User: What surface of the target does this antibody Fv cover? The target is a heavy-metal-associated domain-containing protein from Chitinophagaceae.

Target: MKQYTFIINGMGGDHCVNVIKTILSKQQGVTIHEVEQGKATISIDESLNSNENVIAAIEKMGYKVVR

Starting binder: VH: QVQLPESGPRLVKPSETLSLTCSVSGESSIKNIGAFTWIRQHPGKGLEWIGNILRDGTTYYSPSLKTRLTISIDTSKNQFYLRLNSATAADTAVYYCARDTDSFGPSNNLYFSIAVWGQGTTVTVSS VL: DIVMTQSPLSLPVTPGEPASISCRSSQSFDENDVLSIVDWYLQKPGQSPQLLIYLVDFRASGVPDRFSGSGSGTYFTLKISRVEAEDVGVYYCMQELGRRLTFGQGTKVEIK

Predicted complex (target, then binder):
Amino acid sequence: MKQYTFIINGMGGDHCVNVIKTILSKQQGVTIHEVEQGKATISIDESLNSNENVIAAIEKMGYKVVR
Amino acid sequence: QVQLPESGPRLVKPSETLSLTCSVSGESSIKNIGAFTWIRQHPGKGLEWIGNILRDGTTYYSPSLKTRLTISIDTSKNQFYLRLNSATAADTAVYYCARDTDSFGPSNNLYFSIAVWGQGTTVTVSS
Amino acid sequence: DIVMTQSPLSLPVTPGEPASISCRSSQSFDENDVLSIVDWYLQKPGQSPQLLIYLVDFRASGVPDRFSGSGSGTYFTLKISRVEAEDVGVYYCMQELGRRLTFGQGTKVEIK
Repeated sequence: MKQYTFIINGMGGDHCVNVIKTILSKQQGVTIHEVEQGKATISIDESLNSNENVIAAIEKMGYKVVR
Repeated sequence: QVQLPESGPRLVKPSETLSLTCSVSGESSIKNIGAFTWIRQHPGKGLEWIGNILRDGTTYYSPSLKTRLTISIDTSKNQFYLRLNSATAADTAVYYCARDTDSFGPSNNLYFSIAVWGQGTTVTVSS
Repeated sequence: DIVMTQSPLSLPVTPGEPASISCRSSQSFDENDVLSIVDWYLQKPGQSPQLLIYLVDFRASGVPDRFSGSGSGTYFTLKISRVEAEDVGVYYCMQELGRRLTFGQGTKVEIK
């Protein structure tokens, strides 16, 4: 398990927080620690998923993860 | 609080253009809002989506109205507009302007819910 | 084009009674990388619509916890655990797909 903190542009209020939570909850091997406006902290089981796959899922919905 | 008063002529003659203005108040600039939406409701009927305009000016239109429809935005006036050409009696409805839930959200949000609705304005197209 | 079909279209209820409204999409939401983007709206008599539920099962701000949403694929449900007199009105499901919005026909909930 490796922990990541994503800085996410394009998040407004609670609605966007719940969109990000929903995206992350559908990702295999992801444990959500915190999602707030502009930031998500997660752990990824790297045998099941990758940070690039998770970032791609977030960005598919129109958000931008700062790299 | 955000308010979305709709304004424009209440009576429109057949074949003329239906034009409405939505004035956004309670925001310093509408450029900070992700999307605006027009919705209508025919007498005694349900809700019908007309179209969206995104913060970047991109528009999406109902297929049934697309050939007659223009939605536009003027950020300097905090207004967005509906034009529906070649009006018929079938366009008689209450027209709502609306926006998504996030007052400070992104310009290109791909998903939005319609949390703020105007009070609606009735437009009658007299044949 | 997506069609959202609600059932029932009319729902008379007694206060304190549970209520359930279904919405069926002509197109499945369970495709690999598409979220189920289904909302529920209430239009009380003489009022503009208001958002109740978004993303299938999240309550909008200020919505009582007697309202809940569920569903996946083509079938979605709004439940009211105990109807109150203030809950009368027309309920609409709505789907967002490809930046297009589609409303169901509405379900009129009224007190018997």

Model: It covers a helical face and the loops beside it. The target's His15, Asn18, Val19 and Thr22 lie on one helix, and its Lys60 and Met61 on another. Heavy CDR-H3 meets this face, as do light CDR-L1, CDR-L2 and framework Tyr54. Numbering runs sequentially along each chain, not by an antibody scheme. All structures and outcomes here are computed, and none is measured.

User: For the first round, give a verdict on light L35D+Y54F: tighter, looser or the same?

Model: Much looser, by prediction. In the starting design, light Leu35 rests against the target's Thr22 and Met61, while light Tyr54 lies against its His15 and hydrogen-bonds to its Asn18. The variant cannot be placed reliably. A charge beside methionine and a lost hydroxyl could each be responsible.

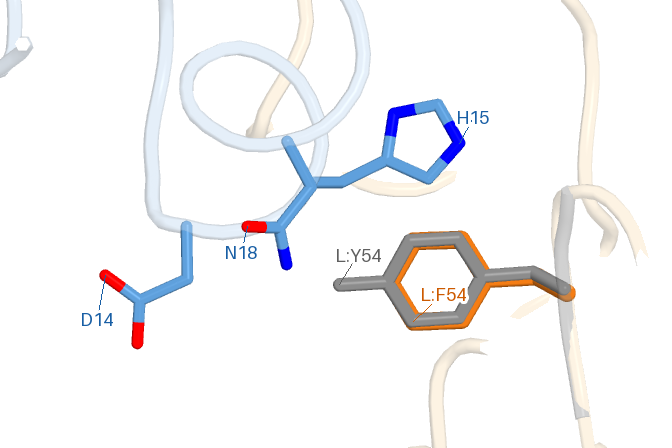
Light Y54F, overlaid on the earlier pose near target Asp14, His15 and Asn18, with the old side chain gray, the new one orange and target residues blue. The close-ups each come from a single predicted structure, whose polar contacts are dashed; the description keeps to bonds found in a majority of the models.

User: Label heavy P106T+Y111G, both in CDR-H3, as gain, loss or neutral.

Model: Neutral in the prediction. Heavy Pro106 only grazes the target's Gly10, and threonine makes no lasting contact. Heavy Tyr111 covers the target's Val19, whereas glycine just brushes its His15 and Met61. The contacts do not explain why losing the ring costs so little.

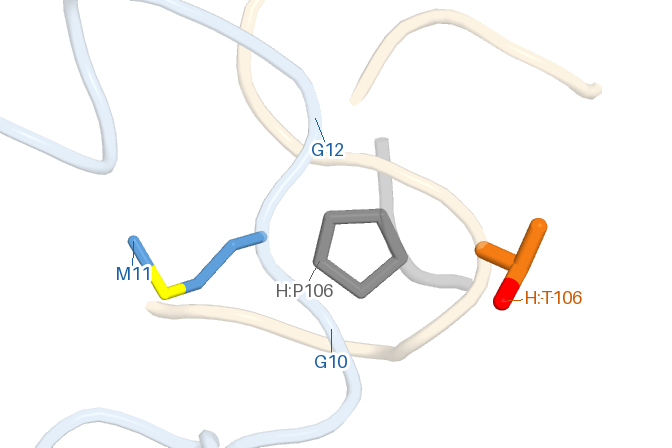
Heavy P106T with target Gly10, Met11 and Gly12.

User: What would you expect from heavy G105M plus light L55D?

Model: Expect weaker binding. Heavy Gly105 has no lasting contact, but light Leu55 in CDR-L2 sits against the target's Asn18 and Val19. The variant has no dependable pose. Aspartate may be costly to bury against valine, though replacing glycine could also distort CDR-H3.

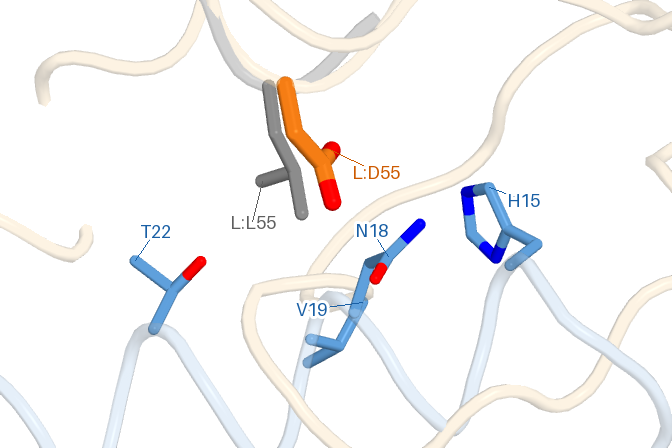
Light L55D, overlaid on the earlier pose near target His15, Asn18, Val19 and Thr22.

User: Were the binder to carry heavy P106V plus light A60D, how would it fare against the running best?

Model: Better, by prediction, and it becomes the running best. Where proline skims the target's Gly10, heavy Val106 settles against its Gly10, Gly62 and Tyr63. In CDR-L2, light Ala60 makes no lasting contact, but aspartate accepts a hydrogen bond from the target's His15. Either mutation, or both, may supply the gain.

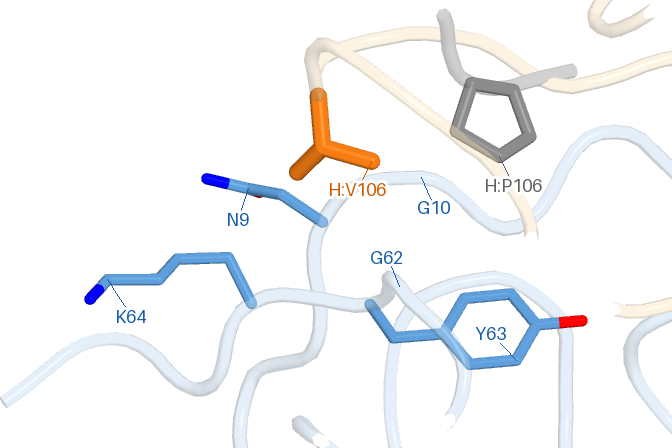
Heavy P106V, with the old binder overlaid on the new pose, near target Asn9, Gly10, Gly62, Tyr63 and Lys64.

User: Does light L35A+Y54D weaken or strengthen the grip?

Model: It weakens the predicted grip. Light Leu35 now touches the target's Thr22, Ile23 and Met61, and light Tyr54 still holds its His15 and Asn18. With the replacements, the pose is uncertain. Both are shorter and probably leave gaps, but their effects cannot be separated.

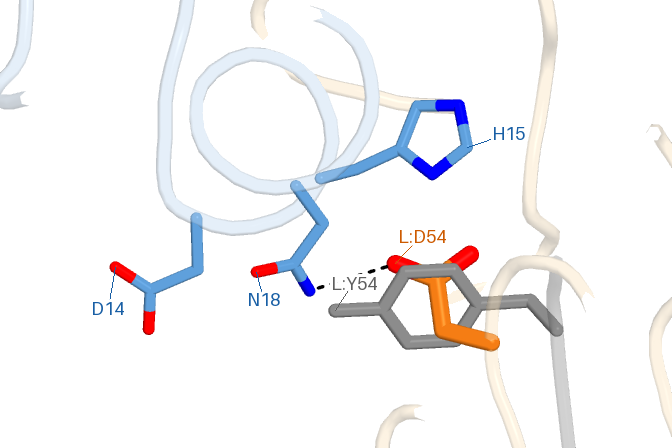
Light Y54D with target Asp14, His15 and Asn18.

User: State how heavy D100G+L110Y, in CDR-H3, alters the interaction.

Model: The modelled interaction is about the same, so neither mutation is kept. Heavy position 100 has no lasting target contact with either residue. Heavy Tyr110, like leucine, leans on the target's Met61 and hydrogen-bonds to it backbone to backbone, a bond that needs no particular side-chain group.

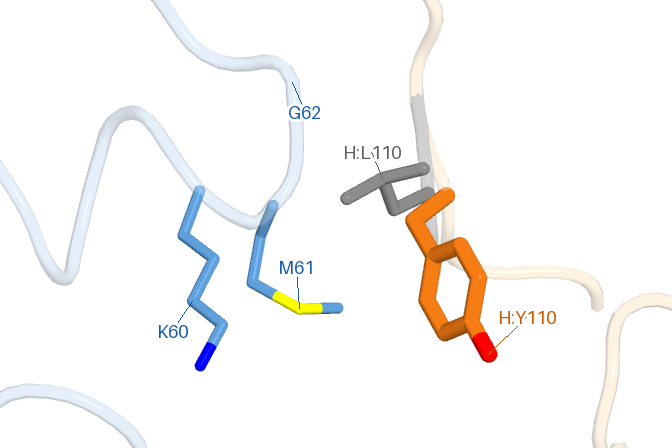
Heavy L110Y with target Lys60, Met61 and Gly62.

User: What is the verdict on heavy Y111F plus light F58P?

Model: Looser, as predicted. Heavy Phe111 keeps tyrosine's contact with the target's Val19 and adds its Met61. In CDR-L2, light Phe58 lies against the target's Asn18, while proline only skims its Thr22. That lost contact is the likelier cause, though neither mutation appears alone.

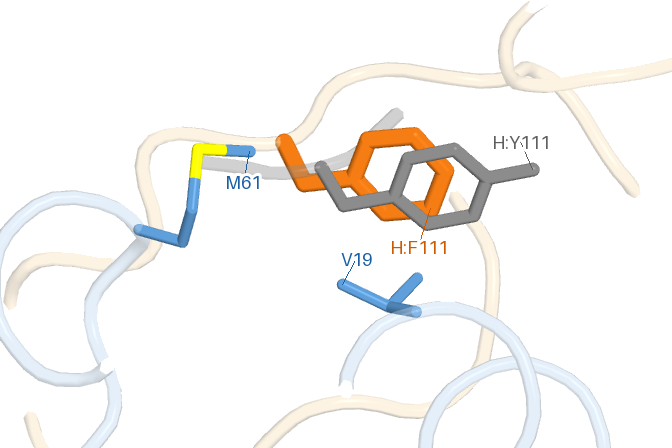
Heavy Y111F with target Val19 and Met61.

User: Is light Y54L a gain, a loss or neutral?

Model: A large predicted loss. Tyrosine lies against the target's His15 and bonds to its Asn18, and with leucine no trustworthy pose emerges. This single mutation shows that the framework position matters in itself. Leucine is hydrophobic too, so the flat ring, the hydroxyl or both seem necessary.

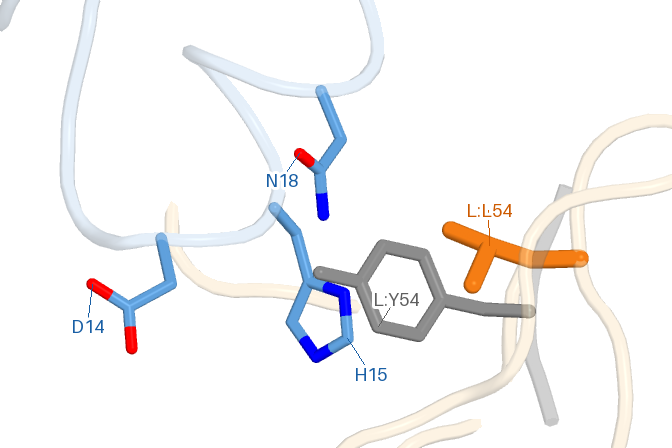
Light Y54L with target Asp14, His15 and Asn18.

User: What should I expect from heavy L110V plus light Y54W?

Model: Expect binding to weaken. Heavy Val110 touches the target's Tyr63 but gives up leucine's packing and backbone bond with its Met61. Light Trp54 contacts the target's His15 and Asn18 without tyrosine's hydrogen bond, and light Asp60 also loses its bond to His15. A bulkier ring may disturb this polar arrangement, but the valine could be equally responsible.

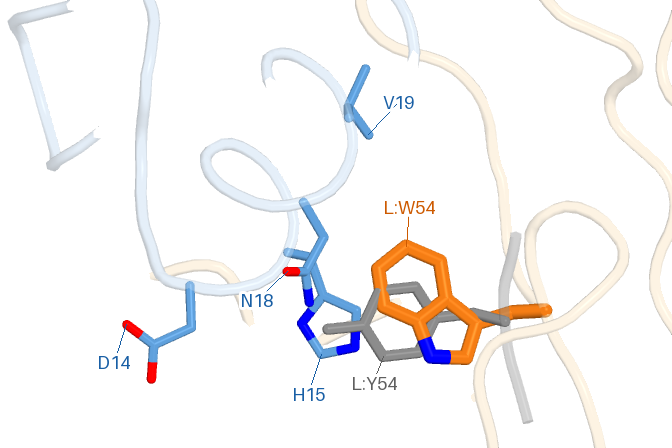
Light Y54W with target Asp14, His15, Asn18 and Val19.

User: How would heavy G34A plus light V34G fare against the running best?

Model: Likely on par in the model, and neither is kept. Heavy position 34, in CDR-H1, makes no lasting contact either way, and light position 34, in CDR-L1, only brushes the target's Lys26 before and after. Elsewhere, heavy Asn109 gains a hydrogen bond to the target's Tyr63 and light Asp33 a salt bridge to its Lys60, without a net benefit.

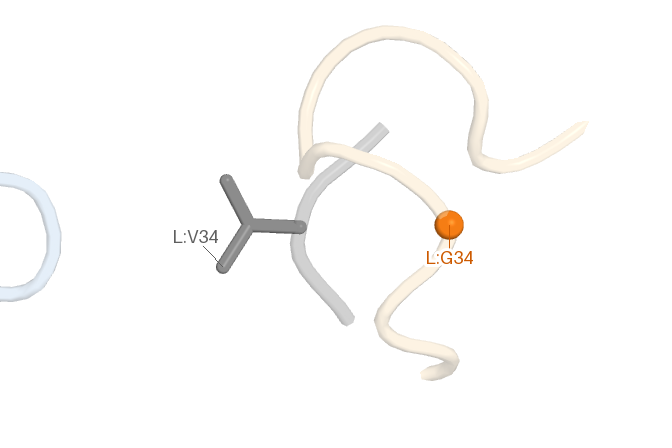
Light V34G, with the old binder overlaid on the new pose and no target residue close enough to draw.

User: Does heavy F104D, in CDR-H3, strengthen or weaken the grip?

Model: Neither, as the predicted grip is essentially unchanged. Phenylalanine skims the target's Gly10, Met11 and Gly12. Aspartate sits against its Asn9 and Gly10 and hydrogen-bonds to the Gly10 backbone. The bond may only repay the cost of taking a charge out of water, and the running best stays.

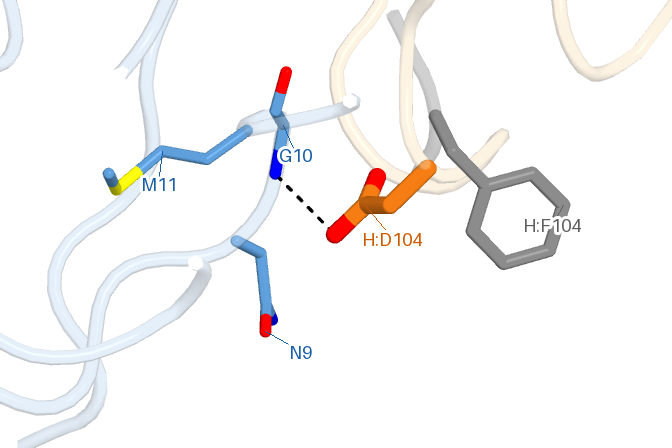
Heavy F104D with target Asn9, Gly10 and Met11.

User: How does heavy V106T alter the interaction?

Model: It leaves the computed interaction about the same, and valine stays. Valine rests against the target's Gly10, Gly62 and Tyr63, while the similarly shaped threonine lightly touches its Asn9, Gly10 and Gly62. Close packing here therefore seems dispensable, which hints that light Asp60 contributes to the fourth round's gain.

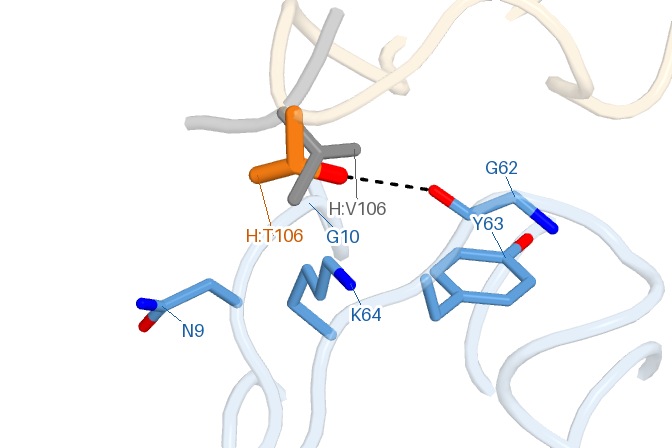
Heavy V106T with target Asn9, Gly10, Gly62, Tyr63 and Lys64.

User: Give a verdict on heavy T101P+F104D.

Model: Tighter, by prediction, and both mutations enter the running best. Heavy Pro101 lies against the target's His15, as threonine does. Heavy Asp104 replaces phenylalanine's glancing contacts with packing and a hydrogen bond at the target's Gly10 backbone. Since F104D alone is neutral, the gain seems to need proline, alone or in combination. It may stiffen CDR-H3 in a shape that fits.

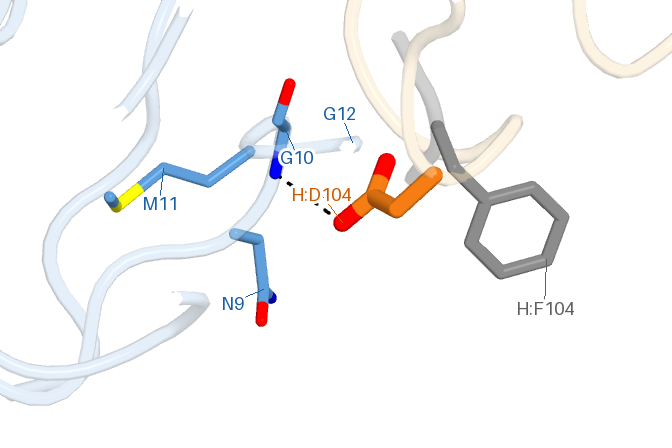
Heavy F104D with target Asn9, Gly10, Met11 and Gly12.

User: Label heavy L110Y on this running best: gain, loss or neutral?

Model: A predicted gain, and it is carried forward. Tyrosine keeps leucine's backbone bond to the target's Met61 and its contacts with Met61 and Gly62. The additions are elsewhere: heavy Ser107 meets the target's Asn9, and light Ile37 meets its Met61. The larger ring may reseat its neighbours. The sixth round's neutral result involves D100G and an earlier CDR-H3, so the benefit may depend on context.

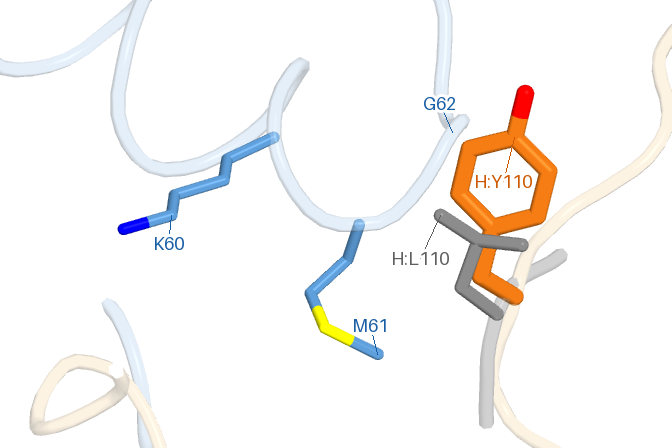
Heavy L110Y with target Lys60, Met61 and Gly62.

User: What would you expect from light F58Y?

Model: Expect roughly unchanged binding, so phenylalanine stays. Both rings lie against the target's Asn18, and the added hydroxyl gains no hydrogen bond to the target.

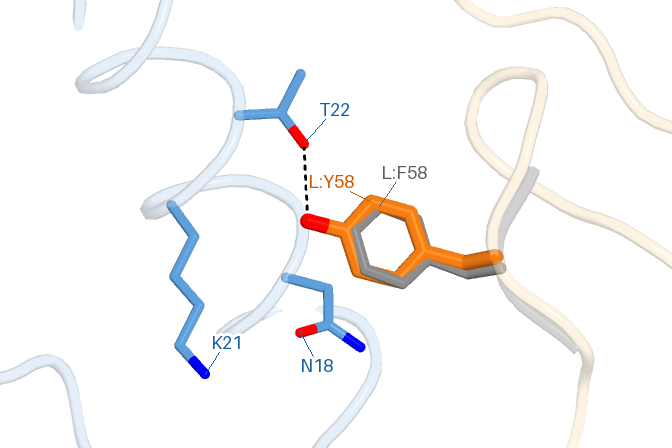
Light F58Y with target Asn18, Lys21 and Thr22.

User: Which design is best overall?

Model: The one from the fourteenth round, carrying heavy T101P+F104D+V106+L110Y relative to the start, where Val106 comes from P106V, along with light A60D. It is predicted to bind far better than the start, with moderate confidence in the interface.

Final binder: VH: QVQLPESGPRLVKPSETLSLTCSVSGESSIKNIGAFTWIRQHPGKGLEWIGNILRDGTTYYSPSLKTRLTISIDTSKNQFYLRLNSATAADTAVYYCARDPDSDGVSNNYYFSIAVWGQGTTVTVSS VL: DIVMTQSPLSLPVTPGEPASISCRSSQSFDENDVLSIVDWYLQKPGQSPQLLIYLVDFRDSGVPDRFSGSGSGTYFTLKISRVEAEDVGVYYCMQELGRRLTFGQGTKVEIK

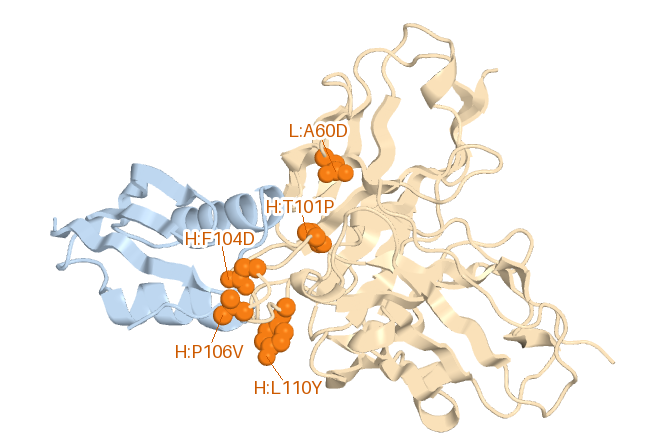
The whole final complex, with the target pale blue, the binder pale orange and side chains that differ from the start as orange spheres.

User: What does this target want from a binder?

Model: Around the target's His15, Asn18 and Val19, the predictions most clearly favor tyrosine at light 54, offering a ring and a hydrogen bond. The best design surrounds it with leucine at light 55, an aromatic ring at light 58, and light Asp60 and heavy Pro101 against His15.

At the target's Ile23 and Met61, they favor hydrophobic cover from light Leu35, with light Ile37 alongside. Heavy Tyr110 also covers Met61 while keeping the backbone bond. The target's Asn9 and Gly10 accommodate heavy Asp104, which is favored together with Pro101, and either valine or threonine at heavy 106.

The predictions argue most strongly against replacing light Tyr54. On evidence from paired mutations only, they also discourage shortening or charging light Leu35, and placing aspartate at light 55, proline at light 58 or valine at heavy 110.